Mutants of a minibinder against a YhcH/YjgK/YiaL family protein

The target was a YhcH/YjgK/YiaL family protein from Bacillota, or possibly one domain of it: MIYASLNAKKGNYQYPAAINTALEFLAKPETAELPVGRYELDGDNIFVLIQDQTTAPVENKRAESHRNYIDIQYLFTGKEVQGYAPLLPGVTGEEPAGKDNIFYETVENEQFVTLHPGEFTVYFTNDIHRPNCTMDEPVNIHKAVVKIKESLIK

The starting design was an 87-residue minibinder: SPLTPPEALAELEQIVSNLEQLGRMVERQGASEEKHIAYRSNVRALEEARREAREAGLSPDEQEQADRYVEQAEVHIRELRRALARQ

Modelled complex:
Amino acid sequence: MIYASLNAKKGNYQYPAAINTALEFLAKPETAELPVGRYELDGDNIFVLIQDQTTAPVENKRAESHRNYIDIQYLFTGKEVQGYAPLLPGVTGEEPAGKDNIFYETVENEQFVTLHPGEFTVYFTNDIHRPNCTMDEPVNIHKAVVKIKESLIK
Amino acid sequence: SPLTPPEALAELEQIVSNLEQLGRMVERQGASEEKHIAYRSNVRALEEARREAREAGLSPDEQEQADRYVEQAEVHIRELRRALARQ
């Protein structure tokens, strides 16, 4: 799991190339103006879901992981709380047929991060996450969820 | 699972709105790689939404509405294609 900002001081390291490609797309000012929808950077290998959401209390959101895709979750406007826990050995969830999602009813030792505009998280397939949360009143958020096929990170 | 008729119509309407908005962005800002990506993505989304609408079991009135949305989307696509090609 990564929690970082596109506005942070540049470090002396590189993310994997597929993650850098996604972050470069998100960093362009015109990306924030794109309408809600799906945008393919590389077919089904790398695509961006631009979304409008309303945050809700943690108890009203499901925790999830993904089988084959990593998530980059980036906030354009608003404020979003996201839950995180490592996917430990022996933990199982609900696996809907034909979906990349795995859903978890209970999550042990969940940690929470608060995203502000320009900030992002990366969730690998072994990271449980709970998006679109608030610990305050509900607010509208404009966000991107980038899906990167895990095989590209090797 | 097939979309319901309201879901299928809402998806077509959203694509019309996206194409119109993208047209205004290109007119205001010019072409870019990001706008070419957005153009291609919405053209593909229209193709998928048309297929989903055919499968949704639309009534005659709902089919007429869907046809109007598709026609509007195709007008925006032609205008965008020309505007992006001028760059």
């Amino acid at each position: 799991m990564i929690y970082a900002s596109l506005n942070a001081k540049k470090g002396n390291y590189q993310y994997p190339a597929a993650i850098n490609t996604a972050l470069e797309f998100l960093a362009k000012p015109e990306t924030a103006e794109l309408p809600v929808g799906r945008y393919e950077l590389d077919g089904d290998n790398i695509f961006v879901l631009i979304q409008d959401q309303t945050t809700a209390p943690v108890e009203n959101k499901r925790a999830e992981s993904h089988r084959n895709y990593i998530d980059i979750q980036y906030l354009f406007t608003g404020k979003e709380v996201q839950g995180y826990a490592p996917l430990l050995p022996g933990v199982t969830g609900e696996e809907p047929a034909g979906k990349d999602n795995i859903f978890y009813e209970t999550v042990e030792n969940e940690q929470f991060v608060t995203l502000h505009p320009g900030e992002f998280t990366v969730y690998f397939t072994n990271d449980i996450h709970r998006p679109n949360c608030t610990m305050d009143e509900p607010v509208n958020i404009h966000k991107a969820v980038v899906k990167i096929k895990e095989s590209l990170i090797k | 699972s097939p979309l319901t008729p309201p879901e299928a119509l809402a998806e077509l309407e959203q694509i019309v709105s996206n194409l119109e908005q993208l047209g205004r962005m290109v007119e205001r800002q010019g072409a870019s790689e990001e706008k070419h990506i957005a153009y291609r993505s919405n053209v593909r989304a229209l193709e998928e939404a048309r297929r989903e609408a055919r499968e949704a079991g639309l009534s005659p009135d709902e089919q007429e509405q869907a046809d109007r949305y598709v026609e509007q989307a195709e007008v925006h696509i032609r205008e965008l294609r020309r505007a992006l090609a001028r760059q």

The site ran from Phe25 to Leu41 of the target, across helix, loop and strand, mixing acidic side chains with nonpolar and aromatic ones. The binder faced it with its first two helices. All structures and outcomes here were computed rather than measured, and real binding may differ. Each mutant was made from, and compared with, the working design, meaning the best so far.

The first mutant carried p.Ala45Asn in helix 2, where alanine had no lasting contact with the target. Predicted recognition was far poorer than in the starting design. The binder could not be placed reliably, so no contact explained the loss.

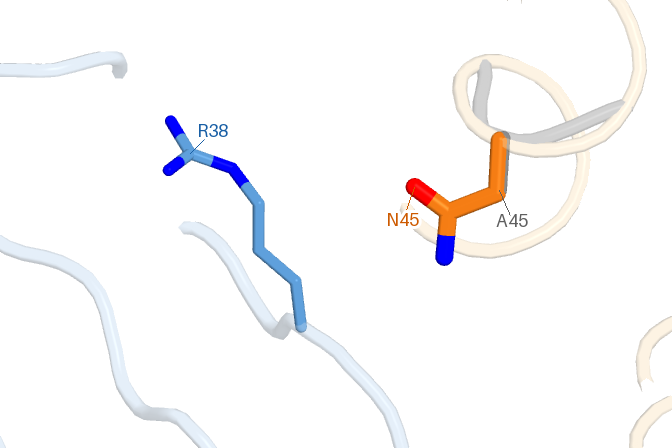
Binder p.Ala45Asn overlaid on the earlier pose near target Arg38, with the old side chain gray, the new one orange and the target blue. In every panel, a dashed line is a polar contact in that particular model; the text goes by what most predictions agree on, which may be fewer bonds.

In helix 1, p.Asn18His replaced an asparagine that rested on target Pro35 and hydrogen-bonded to the backbone of target Val36. This binder was expected to bind much less tightly. Its placement was uncertain, and perhaps the bulkier ring could not reproduce the amide's backbone bond.

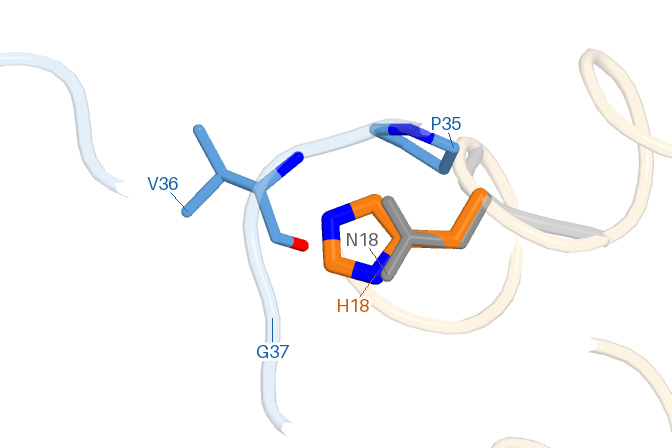
Binder p.Asn18His overlaid on the earlier pose, with target Pro35, Val36 and Gly37.

With p.Arg44Asn, helix 2 exchanged an arginine that lay against target Glu40 and formed a salt bridge to it. The modelled complex was looser. Asparagine only grazed that glutamate, suggesting that arginine's reach and positive charge mattered.

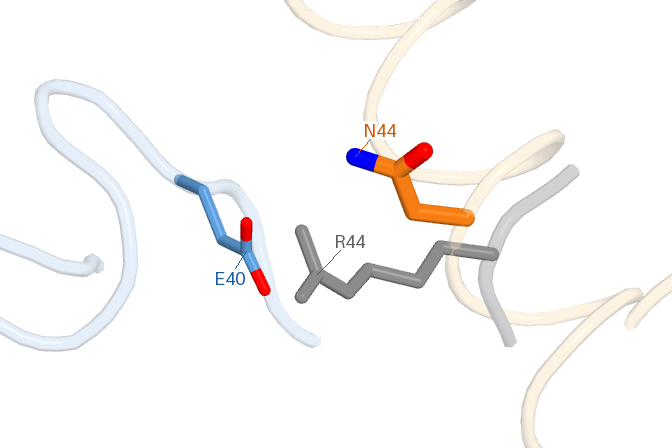
Binder p.Arg44Asn beside target Glu40.

Next, p.Gln29Asp was combined with p.Ala45Asn. Gln29, in helix 1, had hydrogen-bonded to target Glu33, while Ala45 had no regular partner. Carrying both mutations, the binder was predicted to attach more firmly, and it became the working design. Asn45 now bonded to the backbone of target Arg38, and binder Ile37 gained contact with target Phe25. Asp29 sat near the like charge of target Glu33, which hardly explained a gain. Yet Asn45 had fared badly without it, so the effect at position 45 apparently depended on context.

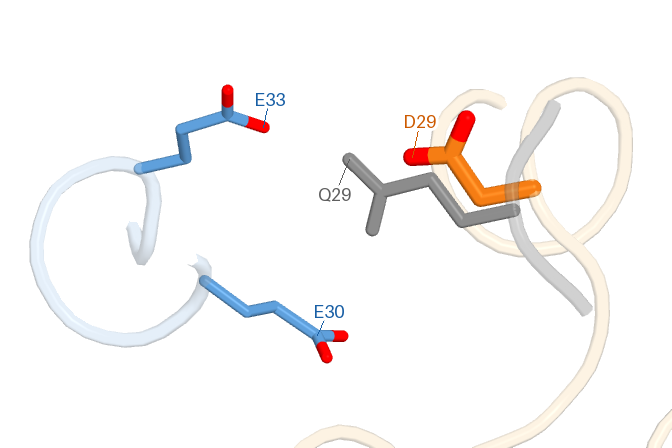
Binder p.Gln29Asp with target Glu30 and Glu33.

The mutation p.Met25Val shortened a helix 1 side chain that leaned on target Glu33. Computed recognition fell far below that of the working design. Valine made no sustained contact, and binder Gln21 lost a hydrogen bond to the backbone of target Glu33. Methionine's length probably spanned a gap that valine could not.

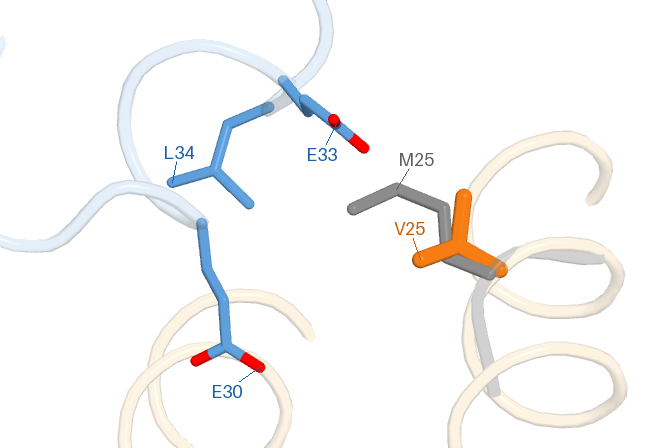
Binder p.Met25Val with target Glu30, Glu33 and Leu34.

Together, p.Ala38Val and p.Ser41Lys altered helix 2 residues lying against target Tyr39, the serine also bonding to the backbone of target Glu40. Much weaker binding was predicted. No dependable arrangement emerged. Larger side chains may have crowded a close approach, though neither mutation could be blamed alone.

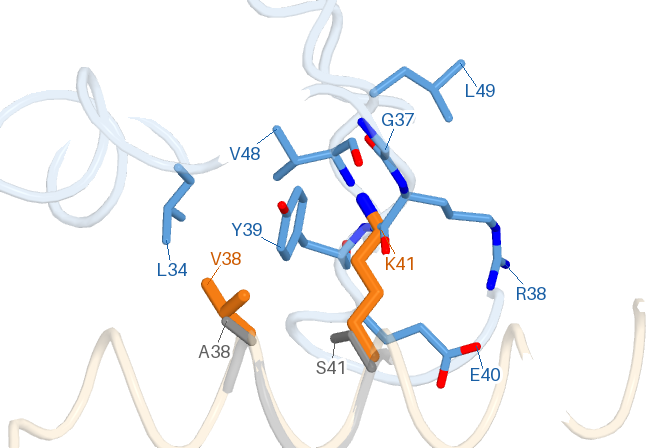
Binder p.Ala38Val and p.Ser41Lys overlaid on the earlier pose, with target residues including Tyr39 and Glu40.

Another mutant paired p.Arg44His with p.Asn45Arg, changing the residues that bridged to target Glu40 and bonded to the backbone of target Arg38, respectively. The complex was modelled as far looser. Its geometry was unresolved, and the loss of either polar link could have contributed.

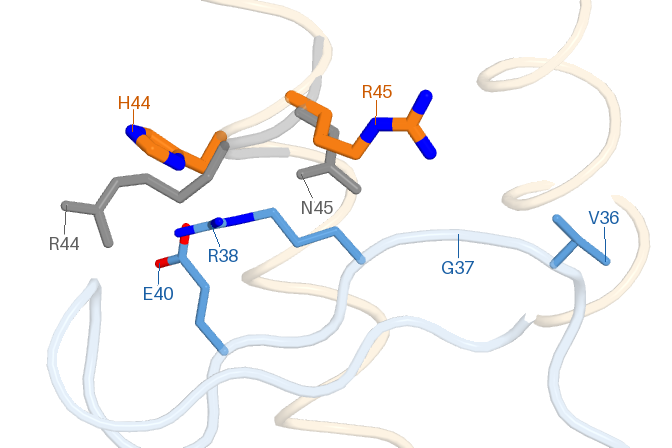
Binder p.Arg44His and p.Asn45Arg with target Val36, Gly37, Arg38 and Glu40.

The single mutation p.Ser41Asp replaced the serine that touched target Tyr39 and bonded to the backbone of target Glu40. The binder was expected to attach much less firmly. It found no convincing position, possibly because a carboxylate was costly to bury so near that glutamate.

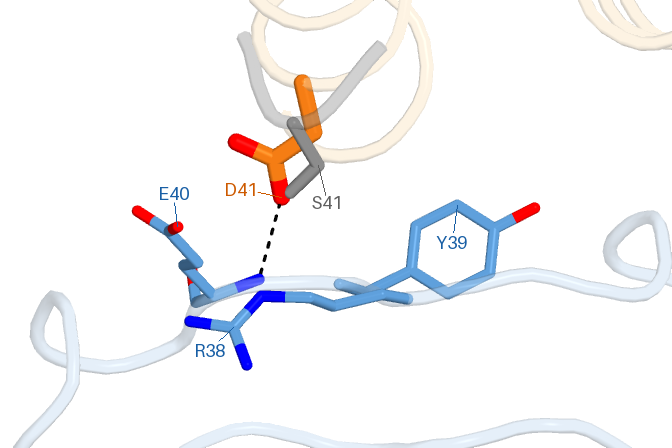
Binder p.Ser41Asp with target Arg38, Tyr39 and Glu40.

In p.Asn45His, a ring replaced the amide that bonded to the backbone of target Arg38. Predicted recognition was far poorer. Histidine kept no steady hold on the target, implying that asparagine's hydrogen bond was useful once Asp29 was present.

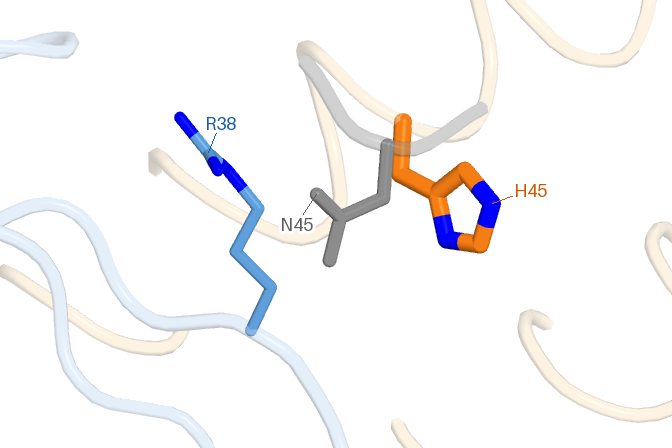
Binder p.Asn45His beside target Arg38.

The mutation p.Arg44Glu reversed the charge on the binder's side of the salt bridge to target Glu40. Following it, computed binding was much weaker. The model offered no trustworthy placement, but repulsion between the carboxylates would fit a heavier penalty than neutral asparagine had brought earlier.

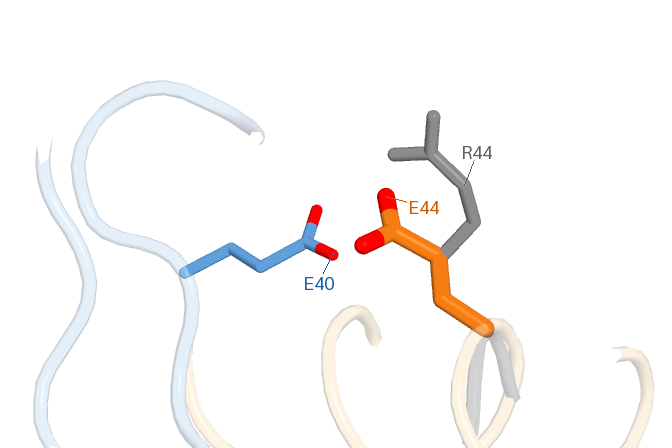
Binder p.Arg44Glu overlaid on the earlier pose, with target Glu40.

Also in helix 2, p.Asn42Ile changed a residue that only brushed target Tyr39. The predicted complex was tighter, and this mutant became the working design. Isoleucine settled against that tyrosine, and binder Met25 picked up target Leu34. A nonpolar side chain probably covered the aromatic ring better than an amide did.

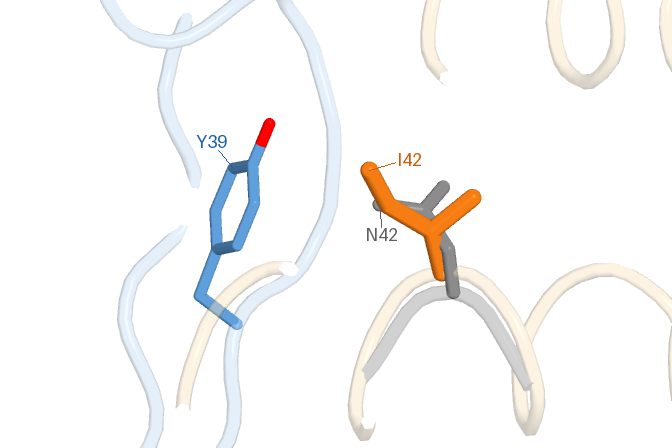
Binder p.Asn42Ile beside target Tyr39.

With p.Ile37Trp, an indole replaced the helix 2 side chain resting on target Phe25 and Leu41. Attachment was predicted to be far less firm. Tryptophan kept those partners and added target Tyr39, but binder Met25, Glu34 and Ala38 lost touch with target Leu34, Phe25 and Tyr39, respectively. The large ring seemed to gain its contact at its neighbours' expense.

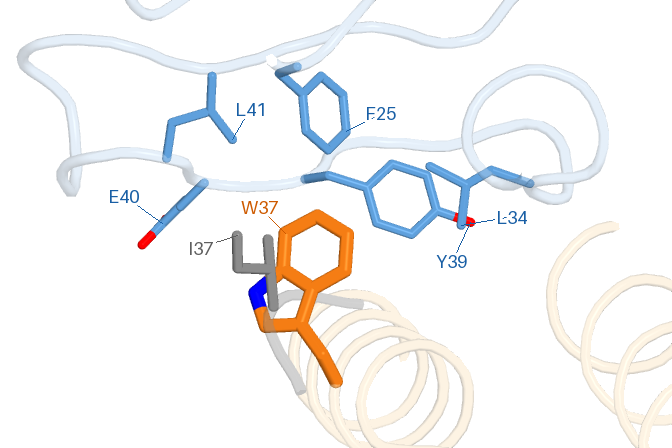
Binder p.Ile37Trp with target residues including Phe25, Tyr39 and Leu41.

Near the start of helix 2, p.Glu34Arg replaced a glutamate that lay against target Phe25, Lys28 and the similarly charged Glu30. Modelled recognition was far poorer. Arginine kept that packing and hydrogen-bonded to target Thr31 and the backbone of target Glu24. However, binder Met25 came away from target Leu34, and binder Ile37 from target Phe25. Accommodating the long side chain may have cost more than the new bonds repaid.

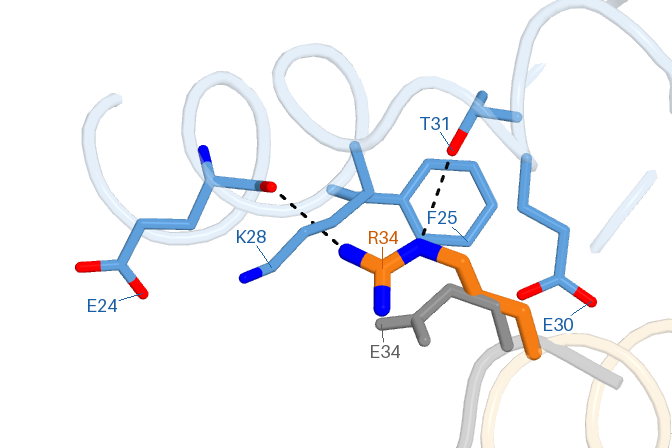
Binder p.Glu34Arg with target Glu24, Phe25, Lys28, Glu30 and Thr31.

The pair p.Ala38Tyr and p.Arg44Asn replaced the alanine against target Tyr39 and the arginine bridging to target Glu40. Binding was predicted to be much weaker. The binder's position could not be established. Asn44 had already been unfavourable in the starting design, and tyrosine may have added crowding, but their shares could not be separated.

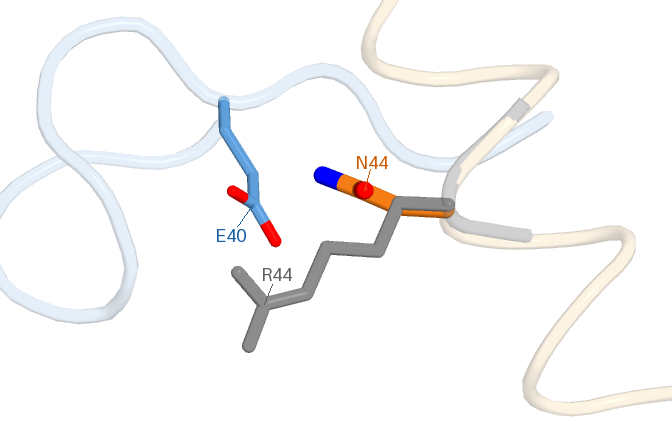
Binder p.Arg44Asn overlaid on the earlier pose, with target Glu40.

The mutation p.Glu34Val replaced the glutamate lying against target Phe25, Lys28 and Glu30. The computed complex was tighter, and this mutant became the working design. Valine retained those partners and reached target Leu34, which binder Met25 let go, while binder Glu33 formed a salt bridge with target Lys28. A compact, uncharged side chain probably suited this partly nonpolar patch and relieved repulsion from target Glu30.

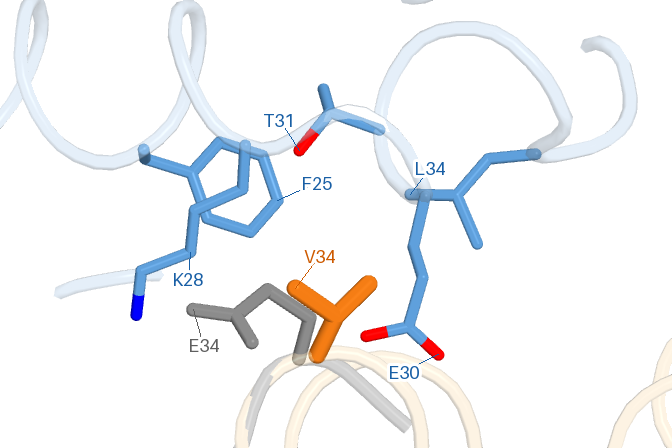
Binder p.Glu34Val with target Phe25, Lys28, Glu30, Thr31 and Leu34.

Then p.Val34Leu lengthened the side chain nestled among target Phe25, Lys28, Glu30 and Leu34. This binder was expected to attach less firmly. Leucine kept those partners and added target Thr31, so the contacts did not explain the decline. Valine's shorter shape may simply have fitted better.

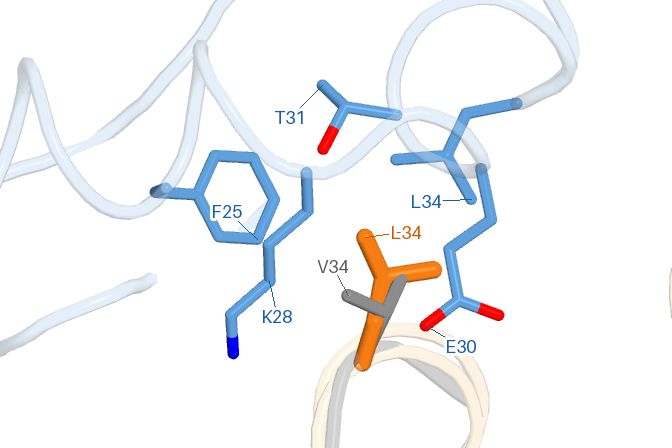
Binder p.Val34Leu with target Phe25, Lys28, Glu30, Thr31 and Leu34.

Farther along helix 2, p.Glu55Ala trimmed a glutamate with no persistent target contact. Predicted recognition was about equal to that of the working design, which was retained. Alanine had no regular partner either, as would be expected outside the interface.

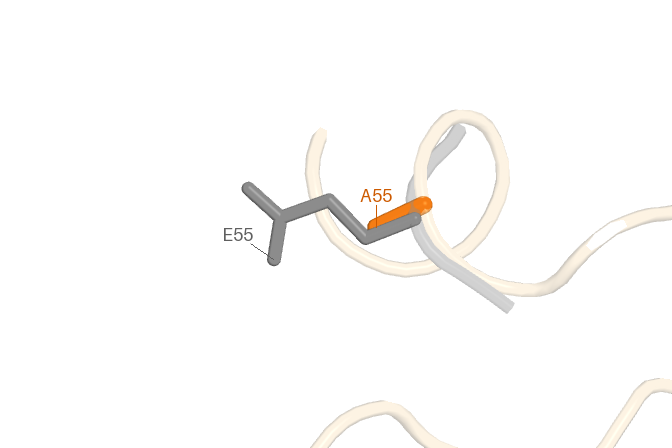
Binder p.Glu55Ala, with no target residue near enough to be drawn.

In p.Val34Lys with p.Ser41Tyr, the replaced valine had touched target Phe25, Lys28, Glu30 and Leu34, and the serine had engaged target Tyr39 and the Glu40 backbone. Much weaker binding was computed. No reliable complex emerged, and either enlarged side chain could have obstructed the fit.

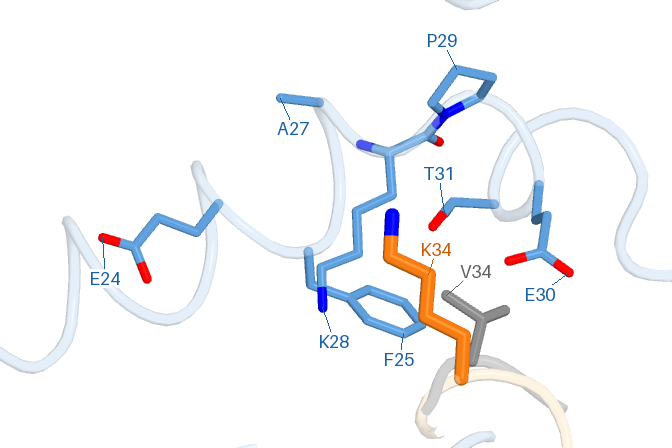
Binder p.Val34Lys overlaid on the earlier pose, with target residues including Phe25, Lys28 and Glu30.

The best design overall carried p.Gln29Asp, p.Glu34Val, p.Asn42Ile and p.Ala45Asn. It was predicted to bind far better than the starting design, with a confidently modelled interface. Its sequence was: SPLTPPEALAELEQIVSNLEQLGRMVERDGASEVKHIAYRSIVRNLEEARREAREAGLSPDEQEQADRYVEQAEVHIRELRRALARQ

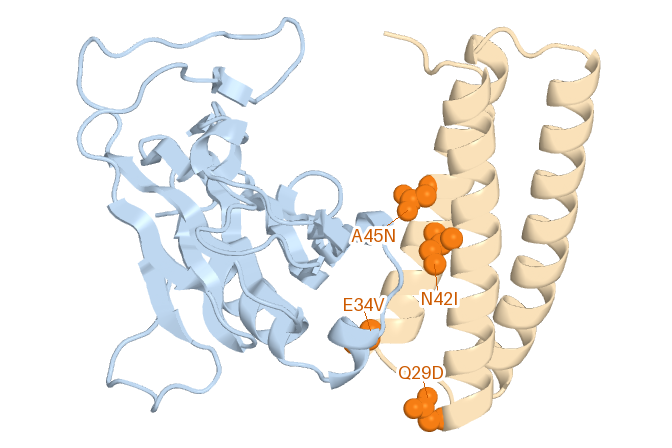
The whole final complex, with the target pale blue, the binder pale orange and the side chains that differ from the start as orange spheres.

Taken together, the predictions favoured modest nonpolar side chains along binder helix 2: Val34 against target Phe25 and Leu34, Ile37 against target Phe25 and Leu41, and Ile42 against target Tyr39, with small Ala38 and Ser41 beside that ring. They also favoured hydrogen bonds from binder Asn18, Ser41 and Asn45 to the target backbone, although Asn45 helped only in company with Asp29. Binder Met25 appeared to need its length to reach target Glu33, and binder Arg44 its charge to pair with target Glu40. The changes to avoid, on these predictions, were extra bulk at binder positions 34 and 37, and possibly 38 and 41, acids at 41 or 44, and histidine in place of either backbone-binding asparagine.